# Side-chain variants of a minibinder against an SSI-family protease inhibitor

Target, a subtilisin inhibitor of the SSI family from Pseudonocardiaceae: MLRKFLASAFAVAAAAALATPAEATPTESAYLVLTVSGSQGPTRAGTLRCGPNGGIHHSPDAACAALTQVDGDFDQLNVAPDRACTLQYDPVHVTAFGRWRGKRIDFATTYGNPCVLVVTTGPVFRV

Starting minibinder, 64 residues: MGEIDVEGNKVFSRNEDEVKYVEYDLDKNGFDRDKIYSFQYHDGKLYVEEDDGTITELKPKSDQ

Backbone model:
Amino acid sequence: MLRKFLASAFAVAAAAALATPAEATPTESAYLVLTVSGSQGPTRAGTLRCGPNGGIHHSPDAACAALTQVDGDFDQLNVAPDRACTLQYDPVHVTAFGRWRGKRIDFATTYGNPCVLVVTTGPVFRV
Amino acid sequence: MGEIDVEGNKVFSRNEDEVKYVEYDLDKNGFDRDKIYSFQYHDGKLYVEEDDGTITELKPKSDQ
């Protein structure tokens, strides 16, 4: 009479754990498309890869290190909090779109001027 | 402002007020990704900047 279902279903779960068919991409740490648009001049764009570091980016190693400090949370970037900037309004619009360690990134903001961009994000938007 | 998206050898651009993307193929424009310094977008046109400062307009895939 009793317990018939005790062994059958959950042995399958253990076998399923062994069947995690990871796609062998180089790493899945980060891939981002970055844009920077000032009040004058062209929109500039590039890419950033982390783990391994690279992309169409002027300083990929430094950018990846900065993002690692905040685990890809662009809203938390604050690389030089002790640097003062003028209050001149010369807006810089930035975007970051892609993935950081499997997490989707869809970031867009406006900094009041180029100094604020640099002291906040450091090397991240060097594109 | 415009939008730029990059997928491997393909680049896509769009003006903010337009629905249609323009597609570019880096290989067919004669560019190797590891030699590109930056992309620049201005007046509906996409440009590549190289390390030496040379700027070249990319030819859209539709113009092939």

The site centred on the target strand running from Thr43 to Thr47, together with Tyr31 on another strand and the loop residues Pro42, Ile56 and His58. In the starting model, binder strand 4 paired with this site through backbone hydrogen bonds, from Phe39 to target Ala45 and from Tyr41 to target Thr43. Binder strands 1 and 5 made further contacts.

All structures and outcomes described here were computed, and none was checked by experiment. Each mutant was made from, and compared with, the best design at that point, termed the reference.

## The paired strand and its flanks

Val6Tyr, on binder strand 1, weakened predicted binding. Valine had rested against target Thr47 and made a backbone hydrogen bond to target Tyr31. The mutant could not be placed reliably on the target, perhaps because the aromatic ring needed more room than the position offered.

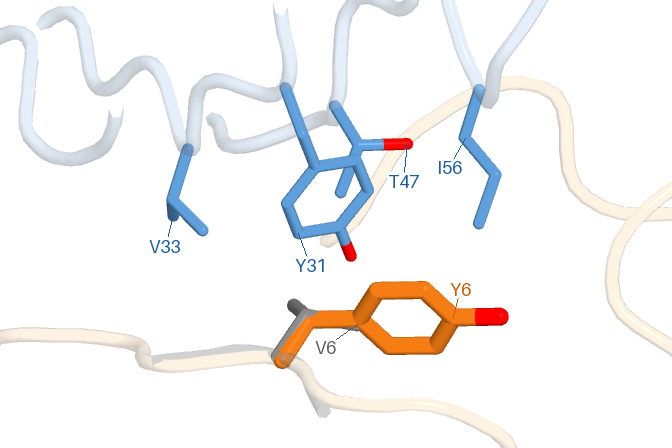
Val6Tyr laid onto the reference pose, with the old side chain in gray, the new one in orange, and target Tyr31, Val33, Thr47 and Ile56 in blue. Dashes in these pictures mark polar contacts in a single prediction; the text goes by what most predictions agree on, which may be fewer bonds.

Phe39Asn, on binder strand 4, had a negative predicted effect. Besides pairing through its backbone, phenylalanine had covered target Ala45 and Ile56. No dependable pose emerged with asparagine, whose small polar side chain was probably a poor partner for this hydrophobic patch.

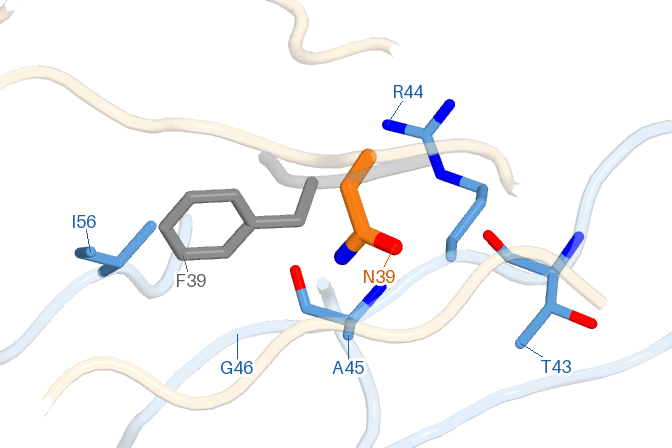
Phe39Asn laid onto the reference pose, near target Thr43 to Gly46 and Ile56.

With His42Glu, further along strand 4, computed binding went up, and this mutant became the reference. Both side chains lay against target Pro42. Elsewhere, binder Gly2 gained a backbone hydrogen bond to target Thr43, while binder Ser38 lost its bond to the backbone of target Ala45. This exchange did not clearly account for the gain.

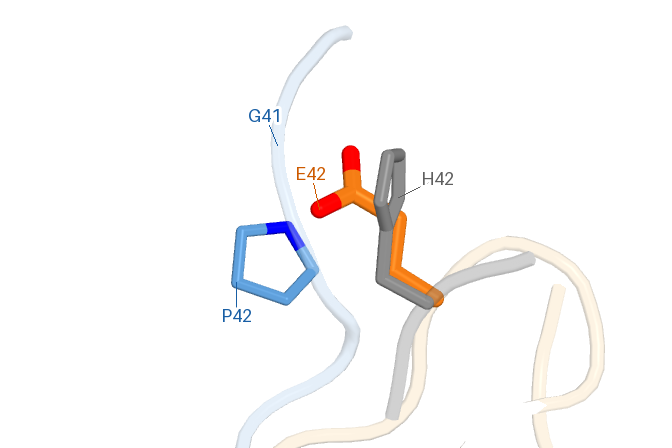
His42Glu beside target Gly41 and Pro42.

Tyr37Lys, at the other end of strand 4, made predicted binding much weaker. Tyrosine had packed against target His58 and formed a backbone hydrogen bond to it, whereas the mutant's placement was uncertain. A flexible, charged chain may have been unable to replace the flat surface that the ring offered the histidine.

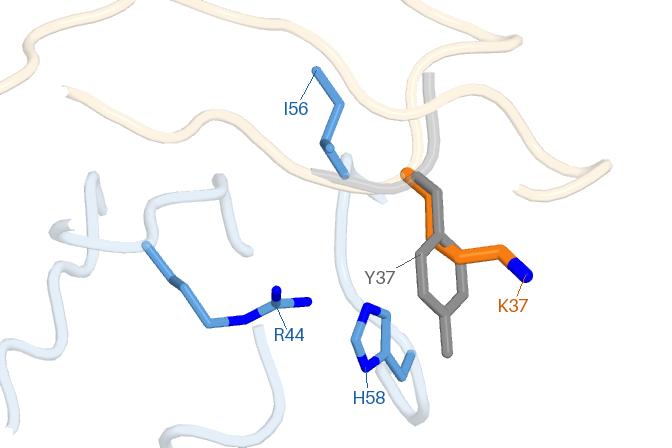
Tyr37Lys laid onto the reference pose, with target Arg44, Ile56 and His58.

## Around target Thr43 and Ala45, and the scaffold behind

Gly2Ile, on binder strand 1, had a large positive predicted effect and was carried forward. Glycine's backbone hydrogen bond to target Thr43 gave way to packing against the same residue. Binder Gln40 also gained contact with target Arg44, and binder Met1 lost contact with target Ser37. The branched hydrocarbon side chain plausibly buried threonine surface that glycine had left exposed.

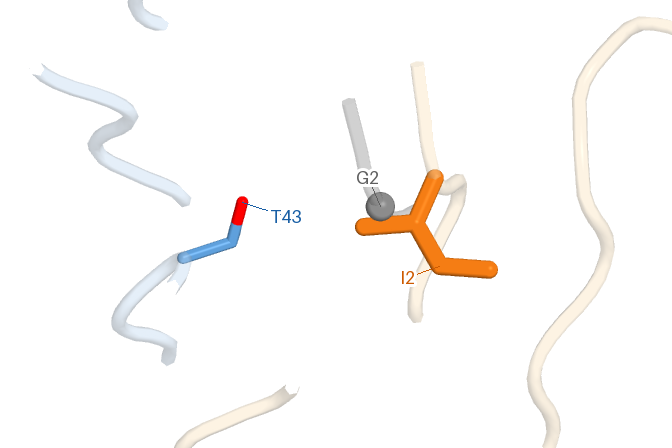
Gly2Ile beside target Thr43.

Ser13Val, on binder strand 2, lowered computed binding. Neither residue touched the target consistently, so the contacts offered no explanation.

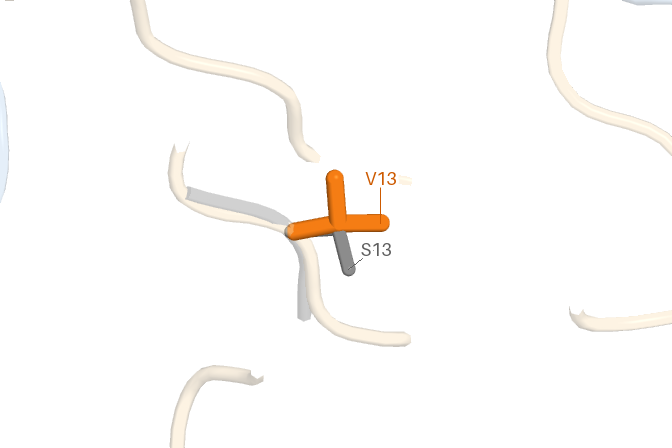
Ser13Val with the reference binder laid onto the mutant pose and no target residue close enough to draw.

For Tyr41Phe, on strand 4, predicted binding was much weaker. The backbone hydrogen bond to target Thr43 persisted, and the only chemical difference was the missing hydroxyl. That group appeared to matter, although the target contacts did not show why.

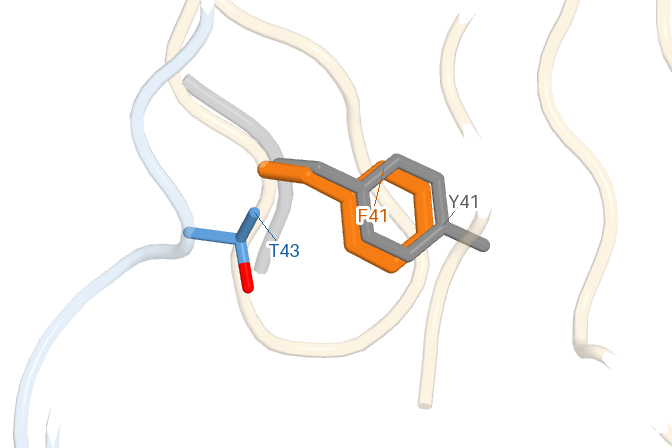
Tyr41Phe beside target Thr43.

Ser38Gly, on the same strand, left computed binding essentially unchanged, and serine was retained. Its hydrogen bond to target Arg44 disappeared, leaving glycine only grazing target Ala45 and Ile56. Binder Tyr37 also lost its backbone hydrogen bond to target His58. These bonds may have contributed little on balance, as is common for polar groups that can bond to water instead.

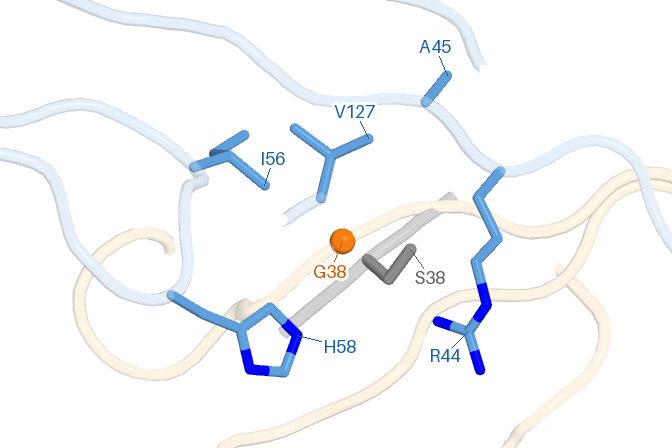
Ser38Gly among target Arg44, Ala45, Ile56, His58 and Val127.

## Binder strand 1 and the region of target Tyr31

Ile4Gln sent computed binding sharply down. Isoleucine had sat against target Ala45, and the glutamine mutant yielded no trustworthy arrangement of the complex. As at binder position 39, a polar amide seemed ill suited to covering the alanine methyl group.

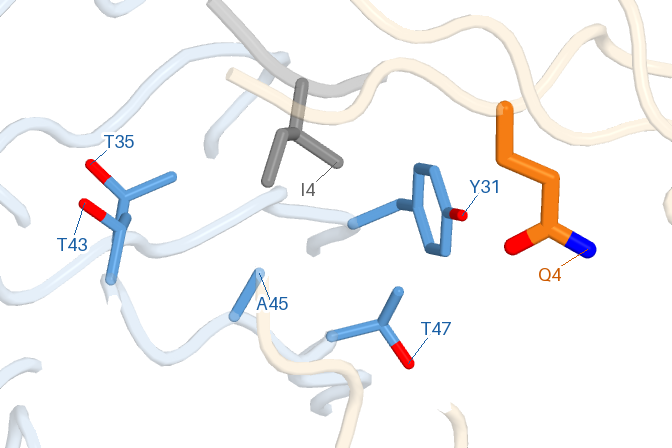
Ile4Gln laid onto the reference pose, with target Tyr31, Thr35, Thr43, Ala45 and Thr47.

The predicted effect of Val6Thr was negative. In place of valine's contacts with target Tyr31 and Thr47, threonine leaned on Tyr31 and made a backbone hydrogen bond to target Arg49. Binder Ile4 left target Ala45 for Val33 and Thr47 and took over the backbone bond to Tyr31. Binder Ile2 lost its packing with target Thr43, as did binder Gln40 with target Arg44. The pattern suggested that strand 1 had slid along the target, even though threonine is close to valine in shape.

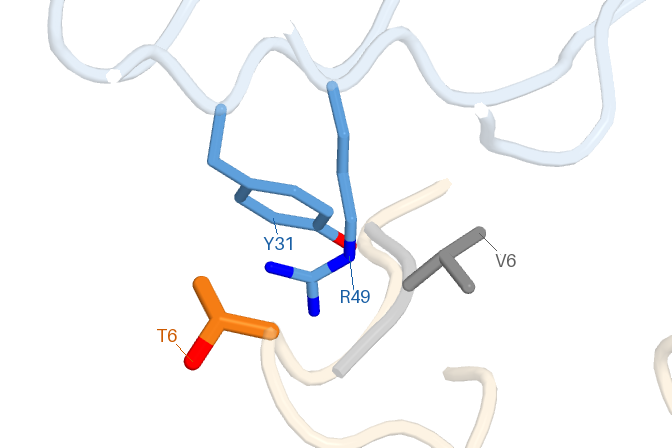
Val6Thr near target Tyr31 and Arg49, with the reference binder laid onto the mutant pose.

Val6Leu gave weaker predicted binding as well. Leucine likewise traded valine's contacts for packing against target Tyr31 and a backbone hydrogen bond to target Arg49, and binder Gln40 again parted from target Arg44. Taken with tyrosine and threonine, this suggested that position 6 required a side chain both compact and nonpolar.

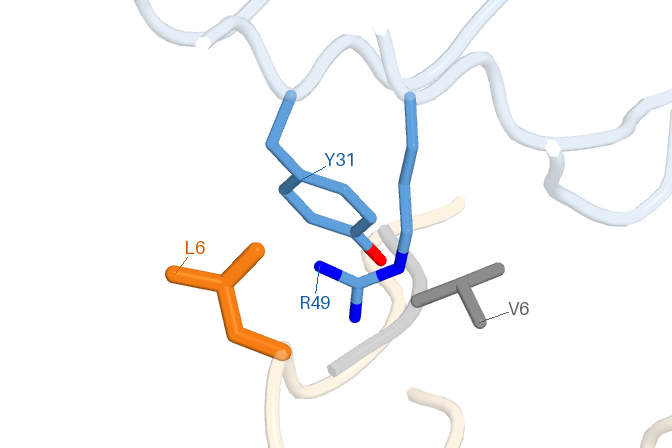
Val6Leu near target Tyr31 and Arg49, with the reference binder laid onto the mutant pose.

Glu7Ala had a large negative predicted effect. Both residues merely brushed target Tyr31, so direct contacts did not explain the loss. A role for the glutamate in long-range electrostatics or in the binder's own fold remained conjecture.

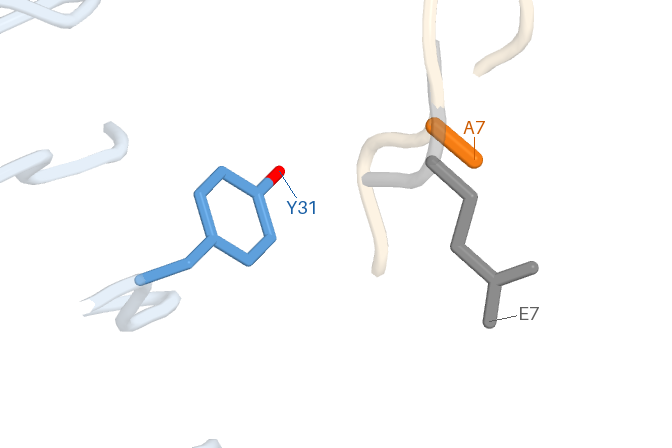
Glu7Ala beside target Tyr31.

## The target segment from Pro42 to Arg44, and the scaffold behind

Gln40Leu, on binder strand 4, strengthened predicted binding and entered the reference. Leucine kept the contacts that glutamine had made with target Pro42 and Arg44. A nonpolar side chain was probably a better match for the proline ring and the aliphatic stem of the arginine.

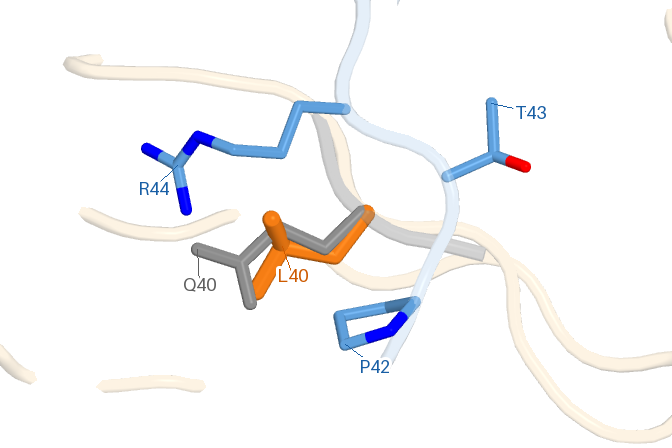
Gln40Leu with target Pro42, Thr43 and Arg44.

Ser13Val, now made in the Leu40 background, produced no appreciable change in computed binding and was not kept. Position 13 still had no stable contact with the target. Binder Ser38 exchanged a hydrogen bond to the backbone of target Ala45 for bonds to target Arg44 and His58. Valine thus offered no predicted advantage in either background.

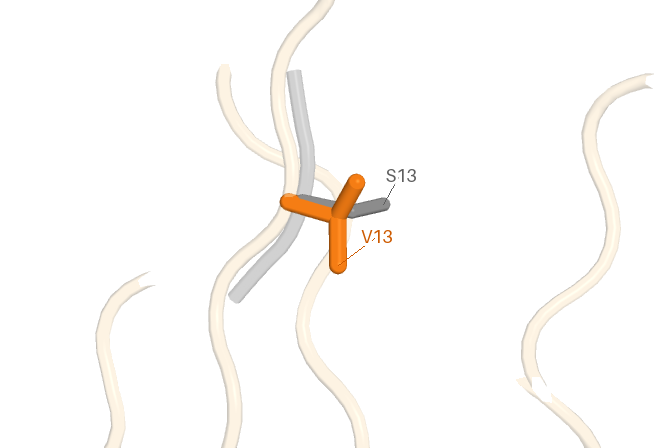
Ser13Val, with no target residue close enough to draw.

With Leu40Glu, computed binding fell steeply. Glutamate preserved the packing against target Pro42 and Arg44 and even added a salt bridge to the arginine. The cost of stripping water from a carboxylate may have outweighed that pairing. This reading fitted the order at position 40, where nonpolar leucine led, neutral glutamine fell behind it, and charged glutamate fell far behind it.

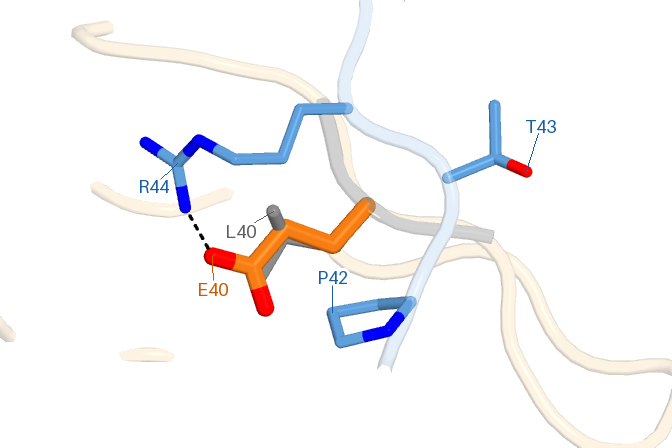
Leu40Glu with target Pro42, Thr43 and Arg44.

Glu49Tyr, on binder strand 5, left predicted binding much weaker. Glutamate had formed a salt bridge with target Arg44, which neutral tyrosine could not supply, and the mutant had no well-defined pose. The arginine's charge therefore seemed better met from position 49 than from position 40.

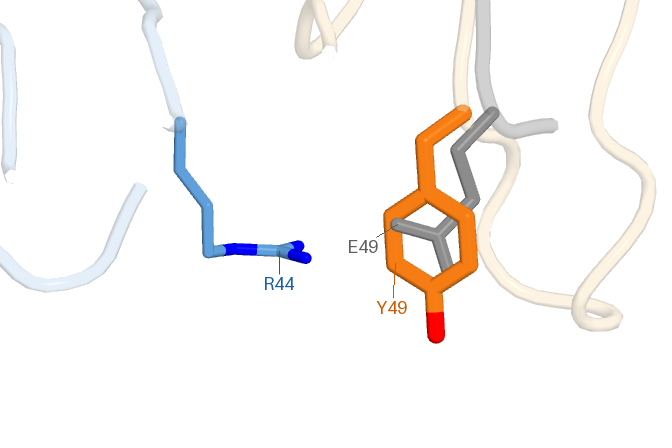
Glu49Tyr laid onto the reference pose, beside target Arg44.

Tyr41Asn, on strand 4, had a strongly negative predicted effect. The backbone hydrogen bond to target Thr43 survived, and binder Asp5 gained a hydrogen bond to target Tyr31, so the contacts left the loss unexplained. Since neither phenylalanine nor asparagine could substitute, the position may have needed both the ring and the hydroxyl at its tip.

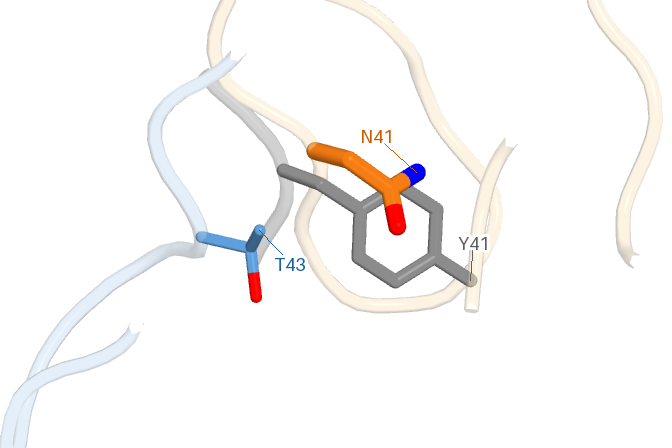
Tyr41Asn beside target Thr43.

## The interface as a whole

The best design of the series was Gly2Ile+Gln40Leu+His42Glu. Its predicted binding was much stronger than that of the starting design, and its interface was modelled with confidence.

Final sequence: MIEIDVEGNKVFSRNEDEVKYVEYDLDKNGFDRDKIYSFLYEDGKLYVEEDDGTITELKPKSDQ

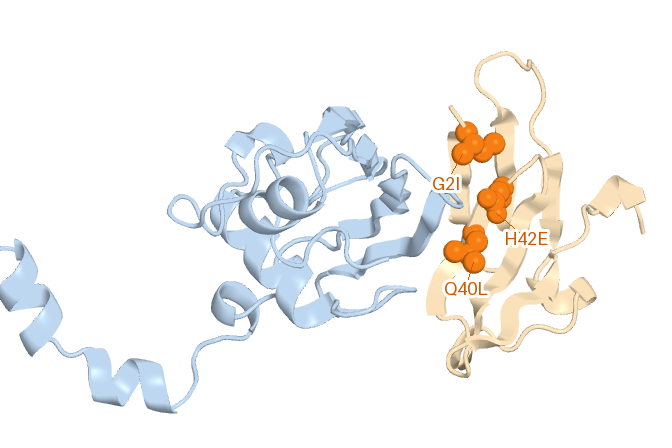
The final complex, with the target in pale blue, the binder in pale orange and the side chains of Gly2Ile+Gln40Leu+His42Glu as orange spheres.

The predictions favored a binder that paired its backbone with target Thr43 and Ala45, through positions 41 and 39, and surrounded this pairing with nonpolar side chains. Binder Ile2 covered target Thr43, binder Ile4 and Phe39 covered target Ala45, and binder Leu40 lay against target Pro42 and Arg44. Position 6 did best with a compact valine against target Thr47. Tyrosine was preferred at position 37, against target His58, and at position 41. Glutamate was preferred at position 49, as the partner of target Arg44, and for less evident reasons at positions 7 and 42, whereas the Ser38 side chain appeared dispensable.

The same predictions argued against polar amides at binder positions 4 and 39, a larger or more polar residue at 6, lysine at 37, a negative charge at 40, and the replacement of Glu7, Tyr41 or Glu49. An added salt bridge or hydrogen bond did not in itself signal stronger predicted binding.